# Redesigning a minibinder for acetyl-coenzyme A synthetase

The target is bacterial acetyl-coenzyme A synthetase.

Target sequence: MELPYVLECGISGAPDDIRGQVIKASIVLTAGTEGTDALKEEIQEYVKTHTAPYKYPRIVEFRESLPKTTSGKIMRRLL

Starting binder: MSREEIDKLLEKLFKQAAENNKEVDKAFEVLTKRIKSGKGSDKEIEEDEEAFLDAMERHLVIMINIMRLEKEQ

Here is the predicted structure of the unmutated complex.
């Protein structure tokens, strides 16, 4: 399945009701998709309104790539 | 992308999102129940958090693609 806008995402932190942390989403977009502040706000609002509140990321950043181990696992510590 | 191709992709993404959502809800329930019990070790809680974050990574990718794809209609 080819994904036209978002290739992958790294999630770090924890839900708000656990240890006082927040969820951060680090997103890799397709080359044709512009990573604007407006898009960050759209993502946050969409997730907030289409799923449970604990799932919406309080912080969104766009990156060219995600840090990974040699086995391909996302290194959340570096996000 | 044609309208037919968009509709077929959305159908696949909605099915995937429904499955991903169940995985996220389950992982959240396991994590919160362990914390609420007061009996979880630091390692067990960390493992439950990892499972939650893994599920969220898969789900969020699909949700955002749905969001953008629906705008093209």
């Amino acid at each position: 399945m080819e994904l036209p806008y978002v290739l992958e995402c790294g999630i770090s932190g924890a839900p708000d009701d656990i240890r006082g942390q927040v969820i951060k989403a680090s997103i890799v977009l397709t080359a044709g998709t512009e990573g604007t502040d407006a898009l960050k706000e759209e993502i946050q609002e969409y997730v907030k309104t289409h799923t449970a509140p604990y799932k919406y990321p309080r912080i969104v950043e766009f990156r060219e790539s995600l840090p990974k181990t040699t086995s391909g696992k996302i290194m959340r510590r570096l996000l | 992308m044609s309208r037919e191709e968009i509709d077929k992709l959305l159908e696949k993404l909605f099915k995937q999102a429904a499955e991903n959502n169940k995985e996220v809800d389950k992982a959240f329930e396991v994590l919160t129940k362990r914390i609420k019990s007061g009996k979880g070790s630091d390692k067990e809680i960390e493992e439950d958090e990892e499972a939650f974050l893994d599920a969220m990574e898969r789900h969020l990718v699909i949700m955002i693609n749905i969001m953008r794809l629906e705008k093209e209609q």

All structures and binding outcomes here come from computed models of the complex, not from measurements.

## The binder's second helix

Step 1 makes the binder substitutions p.Val61Phe/p.Met63Gln/p.Glu70Leu. Val61 rests on target Val6, Glu8 and Cys9, Met63 meets target Tyr46 and Thr51, and Glu70 grazes that tyrosine. With these substitutions, the modelled complex seems more loosely bound, so the parent sequence, the best design so far, is kept. Phe61 leaves target Glu8 and Cys9 for Leu3, and binder Asn65 loses a hydrogen bond, suggesting that the ring disturbs the local fit.

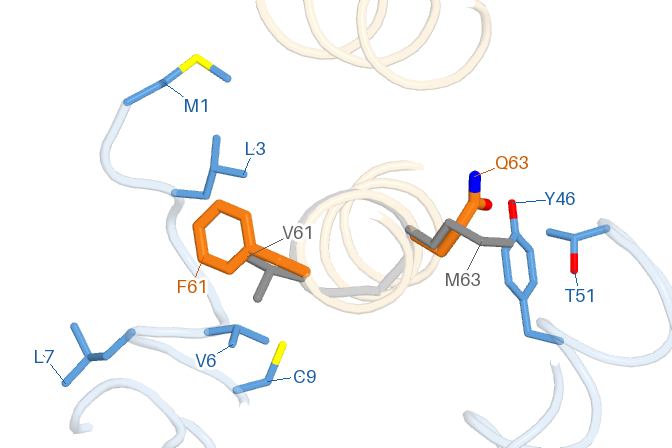
Substitutions p.Val61Phe/p.Met63Gln near target Val6, Cys9 and Tyr46, with old side chains gray, new ones orange and target residues blue. In every panel, a dashed line is a polar contact in that particular model; the description keeps to bonds found in a majority of the models.

Step 2 is p.Glu57Leu/p.Ile66Val/p.Met67Lys. Glu57 hydrogen-bonds to the backbone of target Ile11 and forms a salt bridge with target Arg76. Ile66 brushes target Tyr46, and Met67 covers target Glu42, Ile43 and Tyr46. In their replacements' presence, predicted binding appears greatly diminished. Leu57 can make neither polar bond and Lys67 touches only target Glu42, so either may be costly.

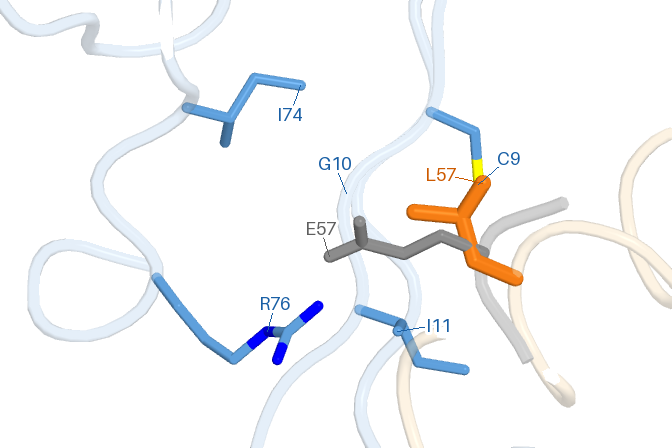
Substitution p.Glu57Leu beside target Cys9, Ile11 and Arg76.

Step 3 is p.Phe52Gly/p.Leu53Gln/p.Glu57Asp/p.Asn65Phe. Phe52 contacts target Pro15, Ile23 and Tyr54, Leu53 and Glu57 share target Ile11 and Arg76, and Asn65 bonds to the backbone of target Tyr5 and Val6. The variant is predicted to bind worse and is dropped. Gln53 and Asp57 keep their main partners, so the likelier causes are the lost ring at 52 and the lost hydrogen bonds at 65.

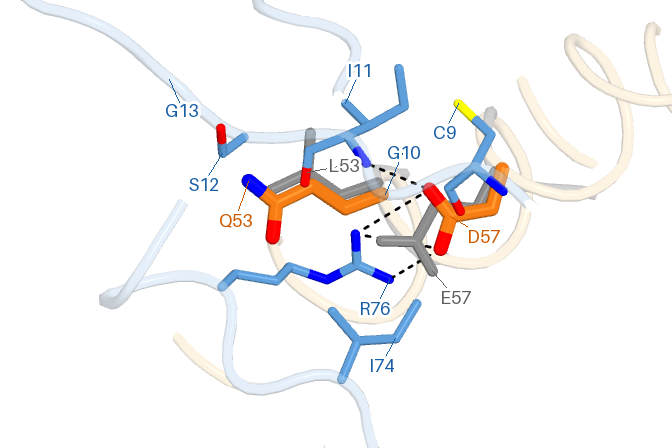
Substitutions p.Leu53Gln/p.Glu57Asp beside target Ile11 and Arg76.

## Nonpolar and charged contacts along both helices

Step 4 is p.Ile35Met/p.Ile64Thr/p.Asn65Tyr/p.Glu70Phe. Ile35 touches target Ile18, Ile64 sits against target Val6 and Ile43, Asn65 holds the target backbone, and Glu70 is peripheral. Predicted target engagement is sharply reduced relative to the parent sequence. The binder cannot be placed reliably, so no contacts are available to explain why.

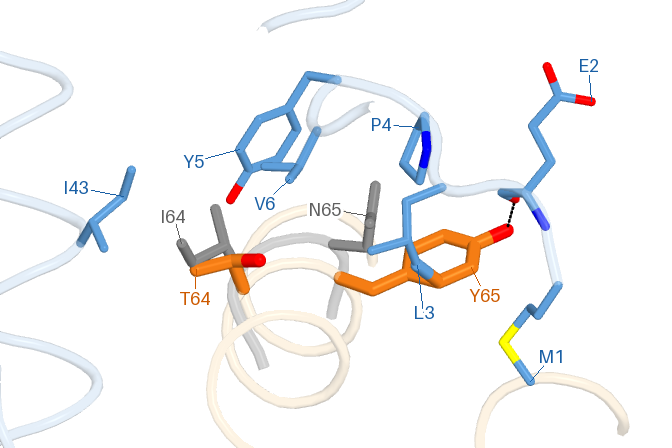
Substitutions p.Ile64Thr/p.Asn65Tyr with target Tyr5, Val6 and Ile43.

Step 5 is p.Leu9Glu/p.Asp25Ser/p.Asp54Asn/p.Glu57Lys. Leu9 touches target Met1 and Pro4, Asp25 pairs with target Lys55, and Asp54 and Glu57 pair with target Arg76. The set is computed to be strongly affinity-reducing. No dependable binding arrangement emerges, but removing acids and adding a lysine opposite basic residues plausibly turns attraction into repulsion.

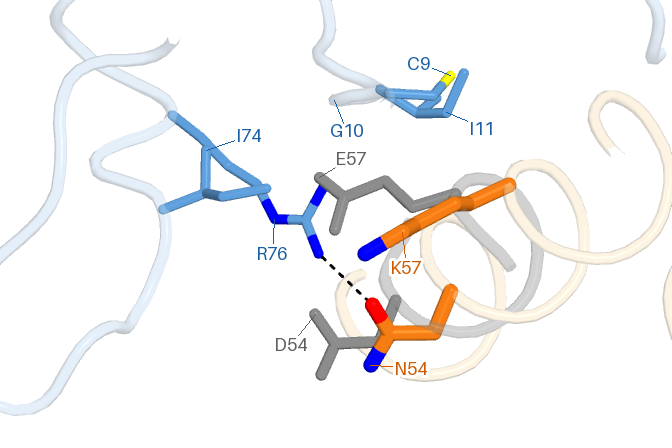
Substitutions p.Asp54Asn/p.Glu57Lys with target Ile11 and Arg76.

Step 6 is p.Phe28Tyr/p.Asn65Tyr/p.Met67Asn. Phe28 lies against target Pro15 and Tyr54, Asn65 bonds to target Tyr5 and Val6, and Met67 covers the target helix around Ile43. The expected affinity trails far behind that of the parent sequence. Tyr28 keeps its partners, but Tyr65 loses the bond to target Tyr5, and Asn67 bonds to target Glu42 while leaving Ile43. Binder Leu9 and Leu13 also release the target's N-terminus, perhaps displaced by Tyr65.

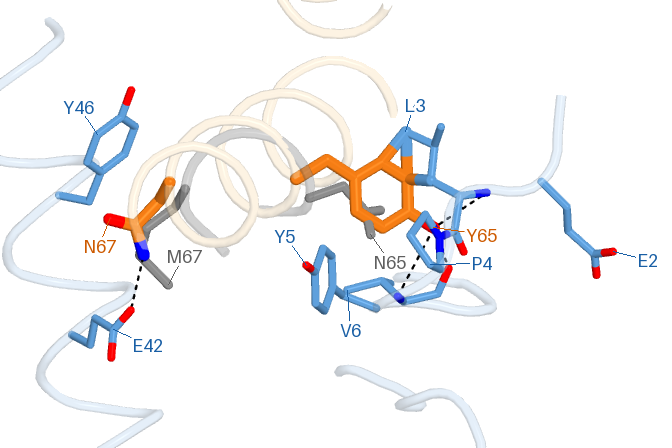
Substitutions p.Asn65Tyr/p.Met67Asn near target Tyr5, Val6, Glu42 and Tyr46.

Step 7 is p.Phe28Tyr/p.Met56Ile/p.Leu60Phe. Phe28 meets target Pro15 and Tyr54, Met56 touches target Ile11 and Lys55, and Leu60 occupies a pocket between target Cys9 and Val47. With these substitutions, the modelled complex seems much more loosely bound. Tyr28 trades target Pro15 for a hydrogen bond to Asp17, Ile56 keeps its partners, and Phe60 additionally reaches target Ala25, Ile27, Ile43 and Pro57. The contacts do not explain so large a loss, though the rigid ring may crowd the pocket.

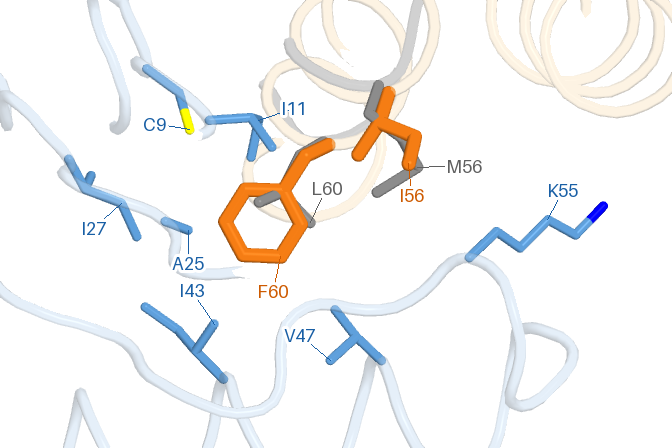
Substitutions p.Met56Ile/p.Leu60Phe among target Cys9, Ile11, Val47 and Lys55.

Step 8 is p.Phe52Tyr/p.Ile64Lys/p.Asn65Phe. Phe52 lies by target Pro15, Ile64 by target Val6 and Ile43, and Asn65 along the target backbone. With these changes present, predicted binding appears greatly diminished. The model finds no trustworthy placement, and a charge at the nonpolar site of position 64 is one plausible cause.

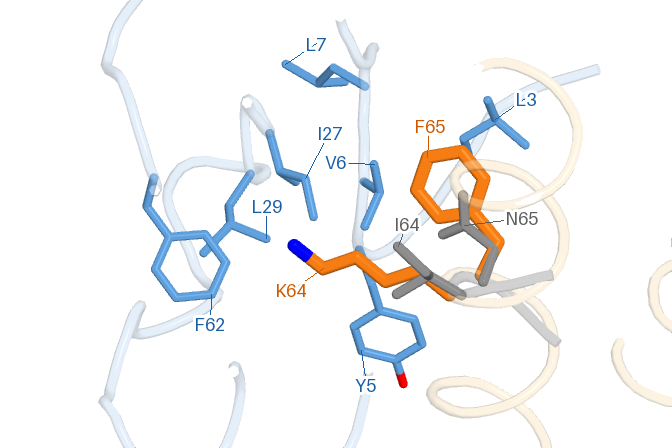
Substitutions p.Ile64Lys/p.Asn65Phe, laid onto the earlier design's pose, near target Tyr5, Val6 and Ile27.

Step 9 is p.Asp25His/p.Phe28Tyr/p.Glu49Val/p.Leu60Thr. Asp25 bonds to target Tyr54 and Lys55, Phe28 meets target Pro15, Glu49 skims target Ala14 and Arg19, and Leu60 sits in the pocket. This variant is dropped as a weaker predicted binder. Tyr28 bonds to target Asp17, but His25 loses the aspartate's bonds and Thr60 falls short of target Val47, losses that probably outweigh the gain.

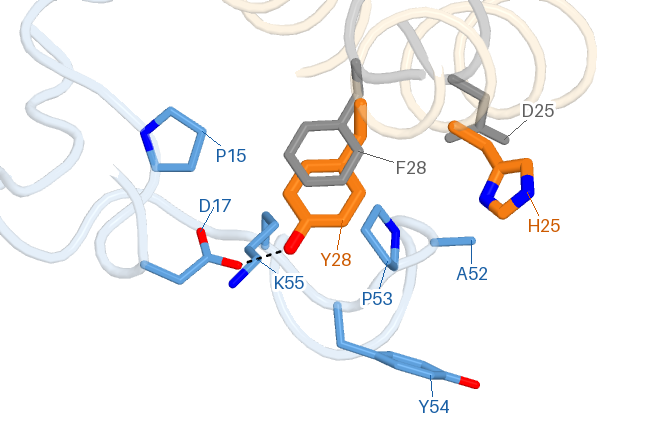
Substitutions p.Asp25His/p.Phe28Tyr near target Pro15, Asp17, Tyr54 and Lys55.

## Target Arg76 and the flanking contacts

Step 10 is p.Leu53His/p.Asp54Ser/p.Glu57Asp/p.Met63Val. Leu53, Asp54 and Glu57 surround target Arg76, while Met63 meets target Tyr46 and Thr51. Predicted target engagement is improved, and this variant becomes the parent sequence. His53 adds contact with target Ser12 and a hydrogen bond to the backbone of target Gly13. Asp57 preserves both polar bonds, and Val63 keeps methionine's partners. The histidine may more than repay the salt bridge lost at 54, although no substitution is tested alone.

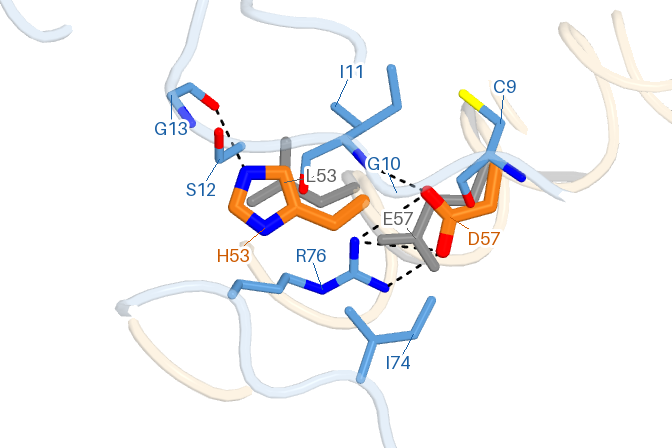
Substitutions p.Leu53His/p.Glu57Asp beside target Ile11, Ser12, Gly13 and Arg76.

Step 11 is p.Phe28Trp/p.Glu50Tyr/p.Leu69Glu. Phe28 now touches target Pro15, Ile18 and Tyr54, Glu50 pairs with target Arg76, and Leu69 leans on target Tyr5. The set is computed to be affinity-reducing. Glu69 gains a hydrogen bond to target Tyr5, but Trp28 retains only target Tyr54, and Tyr50 exchanges the salt bridge for contact with target Lys73. Both losses may contribute.

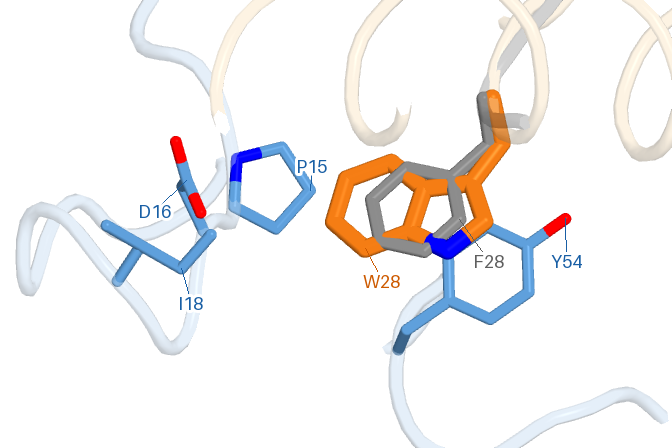
Substitution p.Phe28Trp near target Pro15, Ile18 and Tyr54.

Step 12 is p.Ser54Gln/p.Asp57Tyr/p.Val63Thr. Ser54 grazes target Arg76, Asp57 bonds to target Ile11 and Arg76, and Val63 meets target Tyr46 and Thr51. The expected affinity falls far below that of the parent sequence. Gln54 finds no stable partner, Thr63 leaves target Thr51, and Tyr57 lies on target Glu8 and Cys9. Losing the aspartate's bonds is probably the main cost.

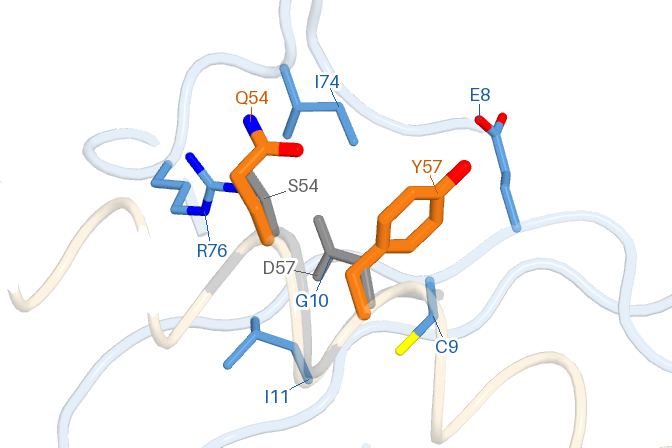
Substitutions p.Ser54Gln/p.Asp57Tyr near target Glu8, Cys9, Ile11 and Arg76.

Step 13 is p.Thr32Trp/p.Asp57Leu/p.Met67Ile/p.Lys71Glu. Thr32 touches target Ile18, Asp57 links target Ile11 and Arg76, and Met67 and Lys71 meet target Glu42, the lysine through a salt bridge. With these substitutions, the modelled complex seems far looser. Trp32 has no lasting contact, Leu57 lacks the polar bonds, and Ile67 shifts from target Tyr46 to Leu39. Glu71 faces target Glu42, so repulsion likely compounds the losses.

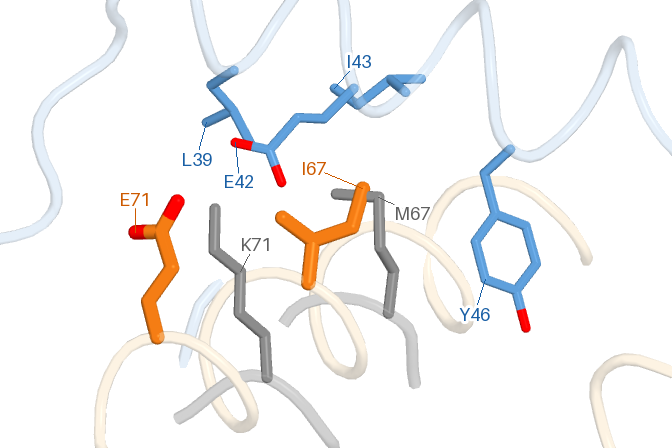
Substitutions p.Met67Ile/p.Lys71Glu against target Leu39, Glu42, Ile43 and Tyr46.

## The central pocket and the target's N-terminus

Step 14 is p.His59Phe/p.Leu60Met/p.Arg68Phe. His59 only brushes target Thr51 and Lys55, Leu60 contacts target Cys9 and Val47, and Arg68 lies along target Tyr5 and Leu39. With these changes present, predicted binding appears enhanced, and the variant becomes the parent sequence. Phe59 settles onto target Thr51 and Lys55, Met60 adds target Ile11, and Phe68 adds target Thr33. Together they probably bury more nonpolar surface, with flexible methionine adapting to the pocket.

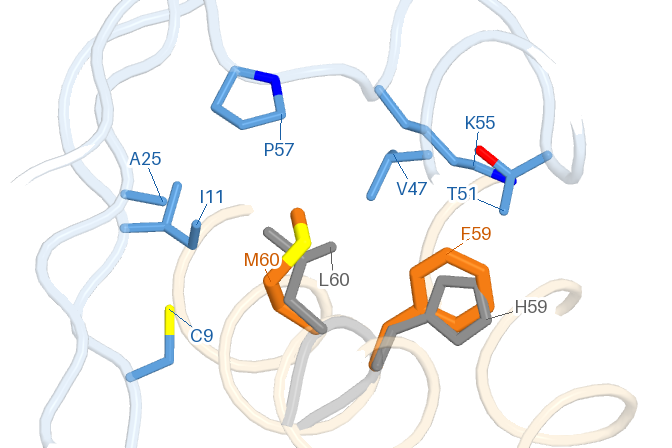
Substitutions p.His59Phe/p.Leu60Met among target Cys9, Ile11, Val47, Thr51 and Lys55.

Step 15 is p.Leu9Val/p.Leu13Ala/p.Phe52Asn/p.Lys71Arg. The leucines touch target Pro4 and Leu3, Phe52 meets target Pro15 and Tyr54, and Lys71 pairs with target Glu42. The variant is predicted to bind much worse and is dropped. Arg71 keeps the salt bridge and Asn52 bonds to target Gln21, but Val9 and Ala13 scarcely reach the target, and binder Phe28 leaves target Pro15 and Ile18. Thinner nonpolar contact at both ends is the likely cause.

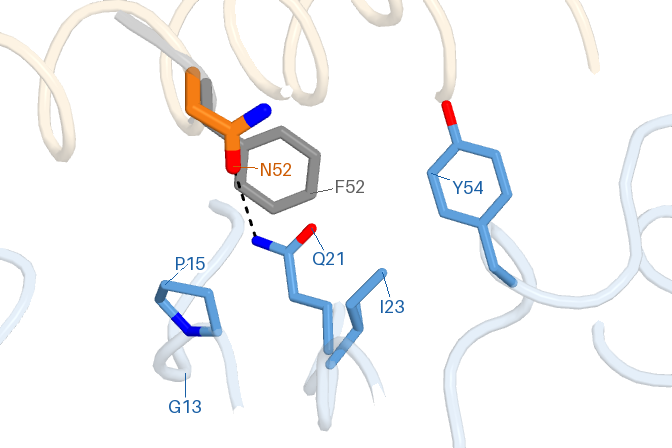
Substitution p.Phe52Asn near target Pro15, Gln21 and Tyr54.

Step 16 is p.Asn21Ser/p.Glu50Asp/p.Val61Arg. Asn21 bonds to target Lys55, Glu50 pairs with target Arg76, and Val61 rests on target Val6, Glu8 and Cys9. Predicted target engagement is comparable to that of the parent sequence, which stays. Ser21 keeps its bond, while Arg61 bonds to the backbone of target Met1, Val6 and Leu7, perhaps offsetting the salt bridge lost at 50.

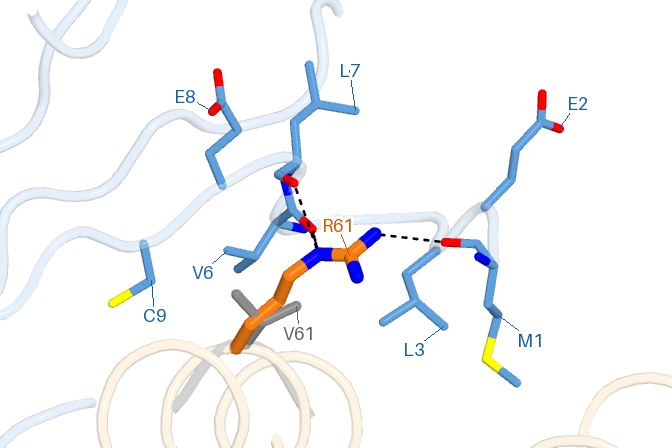
Substitution p.Val61Arg near target Met1, Val6 and Leu7.

Step 17 is p.Leu9Tyr/p.Met56Phe/p.Met60Leu/p.Val61Lys. Leu9 touches target Pro4, both methionines meet target Ile11, and Val61 lies by target Cys9. The set is computed to be strongly affinity-reducing. Tyr9 bonds to the target's N-terminal backbone, Phe56 keeps its partners, Leu60 touches only target Cys9, and Lys61 meets target Leu3 and Val6. Leucine served at 60 earlier, so its return alone is unlikely to explain the loss; bulk at 56 or a hydrogen bond lost by binder Asn65 may contribute.

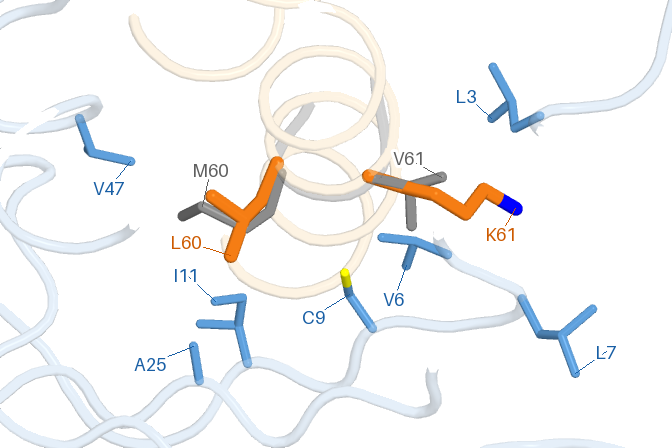
Substitutions p.Met60Leu/p.Val61Lys near target Leu3, Val6, Cys9 and Val47.

Step 18 is p.Met60Tyr/p.Ile64Met/p.Ile66Lys/p.Glu72Met. Met60 fills the pocket, Ile64 contacts target Val6, Ile27 and Ile43, Ile66 grazes target Tyr46, and Glu72 bonds to target Tyr5. The expected affinity trails that of the parent sequence. Tyr60 gains a bond to the backbone of target Lys55, but Met64 leaves target Ile27 and Met72 loses the hydrogen bond. Binder Val61 and Val63 also shed contacts, suggesting that the ring displaces its neighbours.

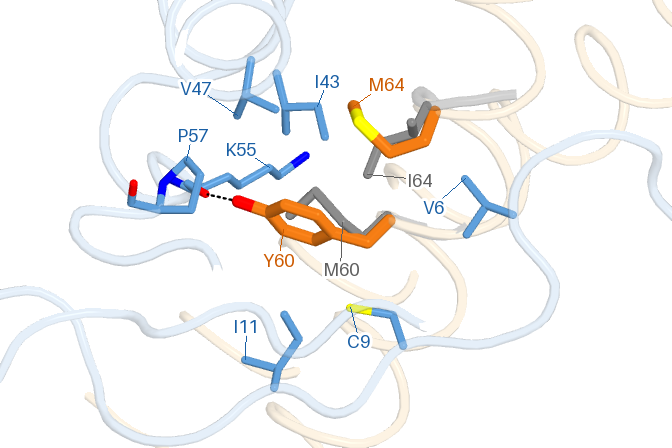
Substitutions p.Met60Tyr/p.Ile64Met among target Val6, Cys9, Ile43 and Lys55.

## The whole interface

The best design combines steps 10 and 14, giving p.Leu53His/p.Asp54Ser/p.Glu57Asp/p.His59Phe/p.Leu60Met/p.Met63Val/p.Arg68Phe. Its interface is modelled with confidence, and it is predicted to bind better than the starting binder.

Final binder: MSREEIDKLLEKLFKQAAENNKEVDKAFEVLTKRIKSGKGSDKEIEEDEEAFHSAMDRFMVIVINIMFLEKEQ

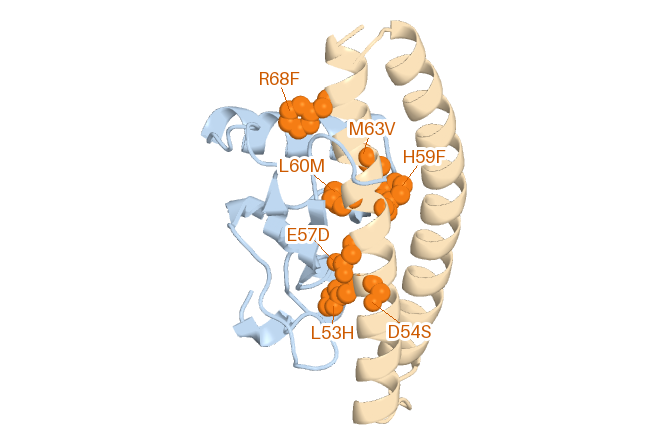
The final complex, with the target pale blue, the binder pale orange and side chains that differ from the start as orange spheres.

Because substitutions come in groups, preferences at single positions are inferences. The predictions most clearly favor aspartate or glutamate at binder position 57, bonding to target Arg76 and the Ile11 backbone. They also favor binder His53 and Asn65 against the target backbone, and complementary charges at 25 and 71, opposite target Lys55 and Glu42.

For the binder's nonpolar face, the predictions favor phenylalanine at 28 and 52 near target Pro15 and Tyr54, methionine at 56, 60 and 67, isoleucine at 64, and the leucines at 9 and 13. Phenylalanines at 59 and 68 extend this face, while position 61 accepts valine or, in one combination, arginine.

They disfavor losing the acid at 57, placing like charges opposite target Arg76 or Glu42, putting rings at 60 or 65, and using small or polar residues at 52, 60, 64 or 67. An added hydrogen bond seldom appears to repay a disturbed nonpolar fit.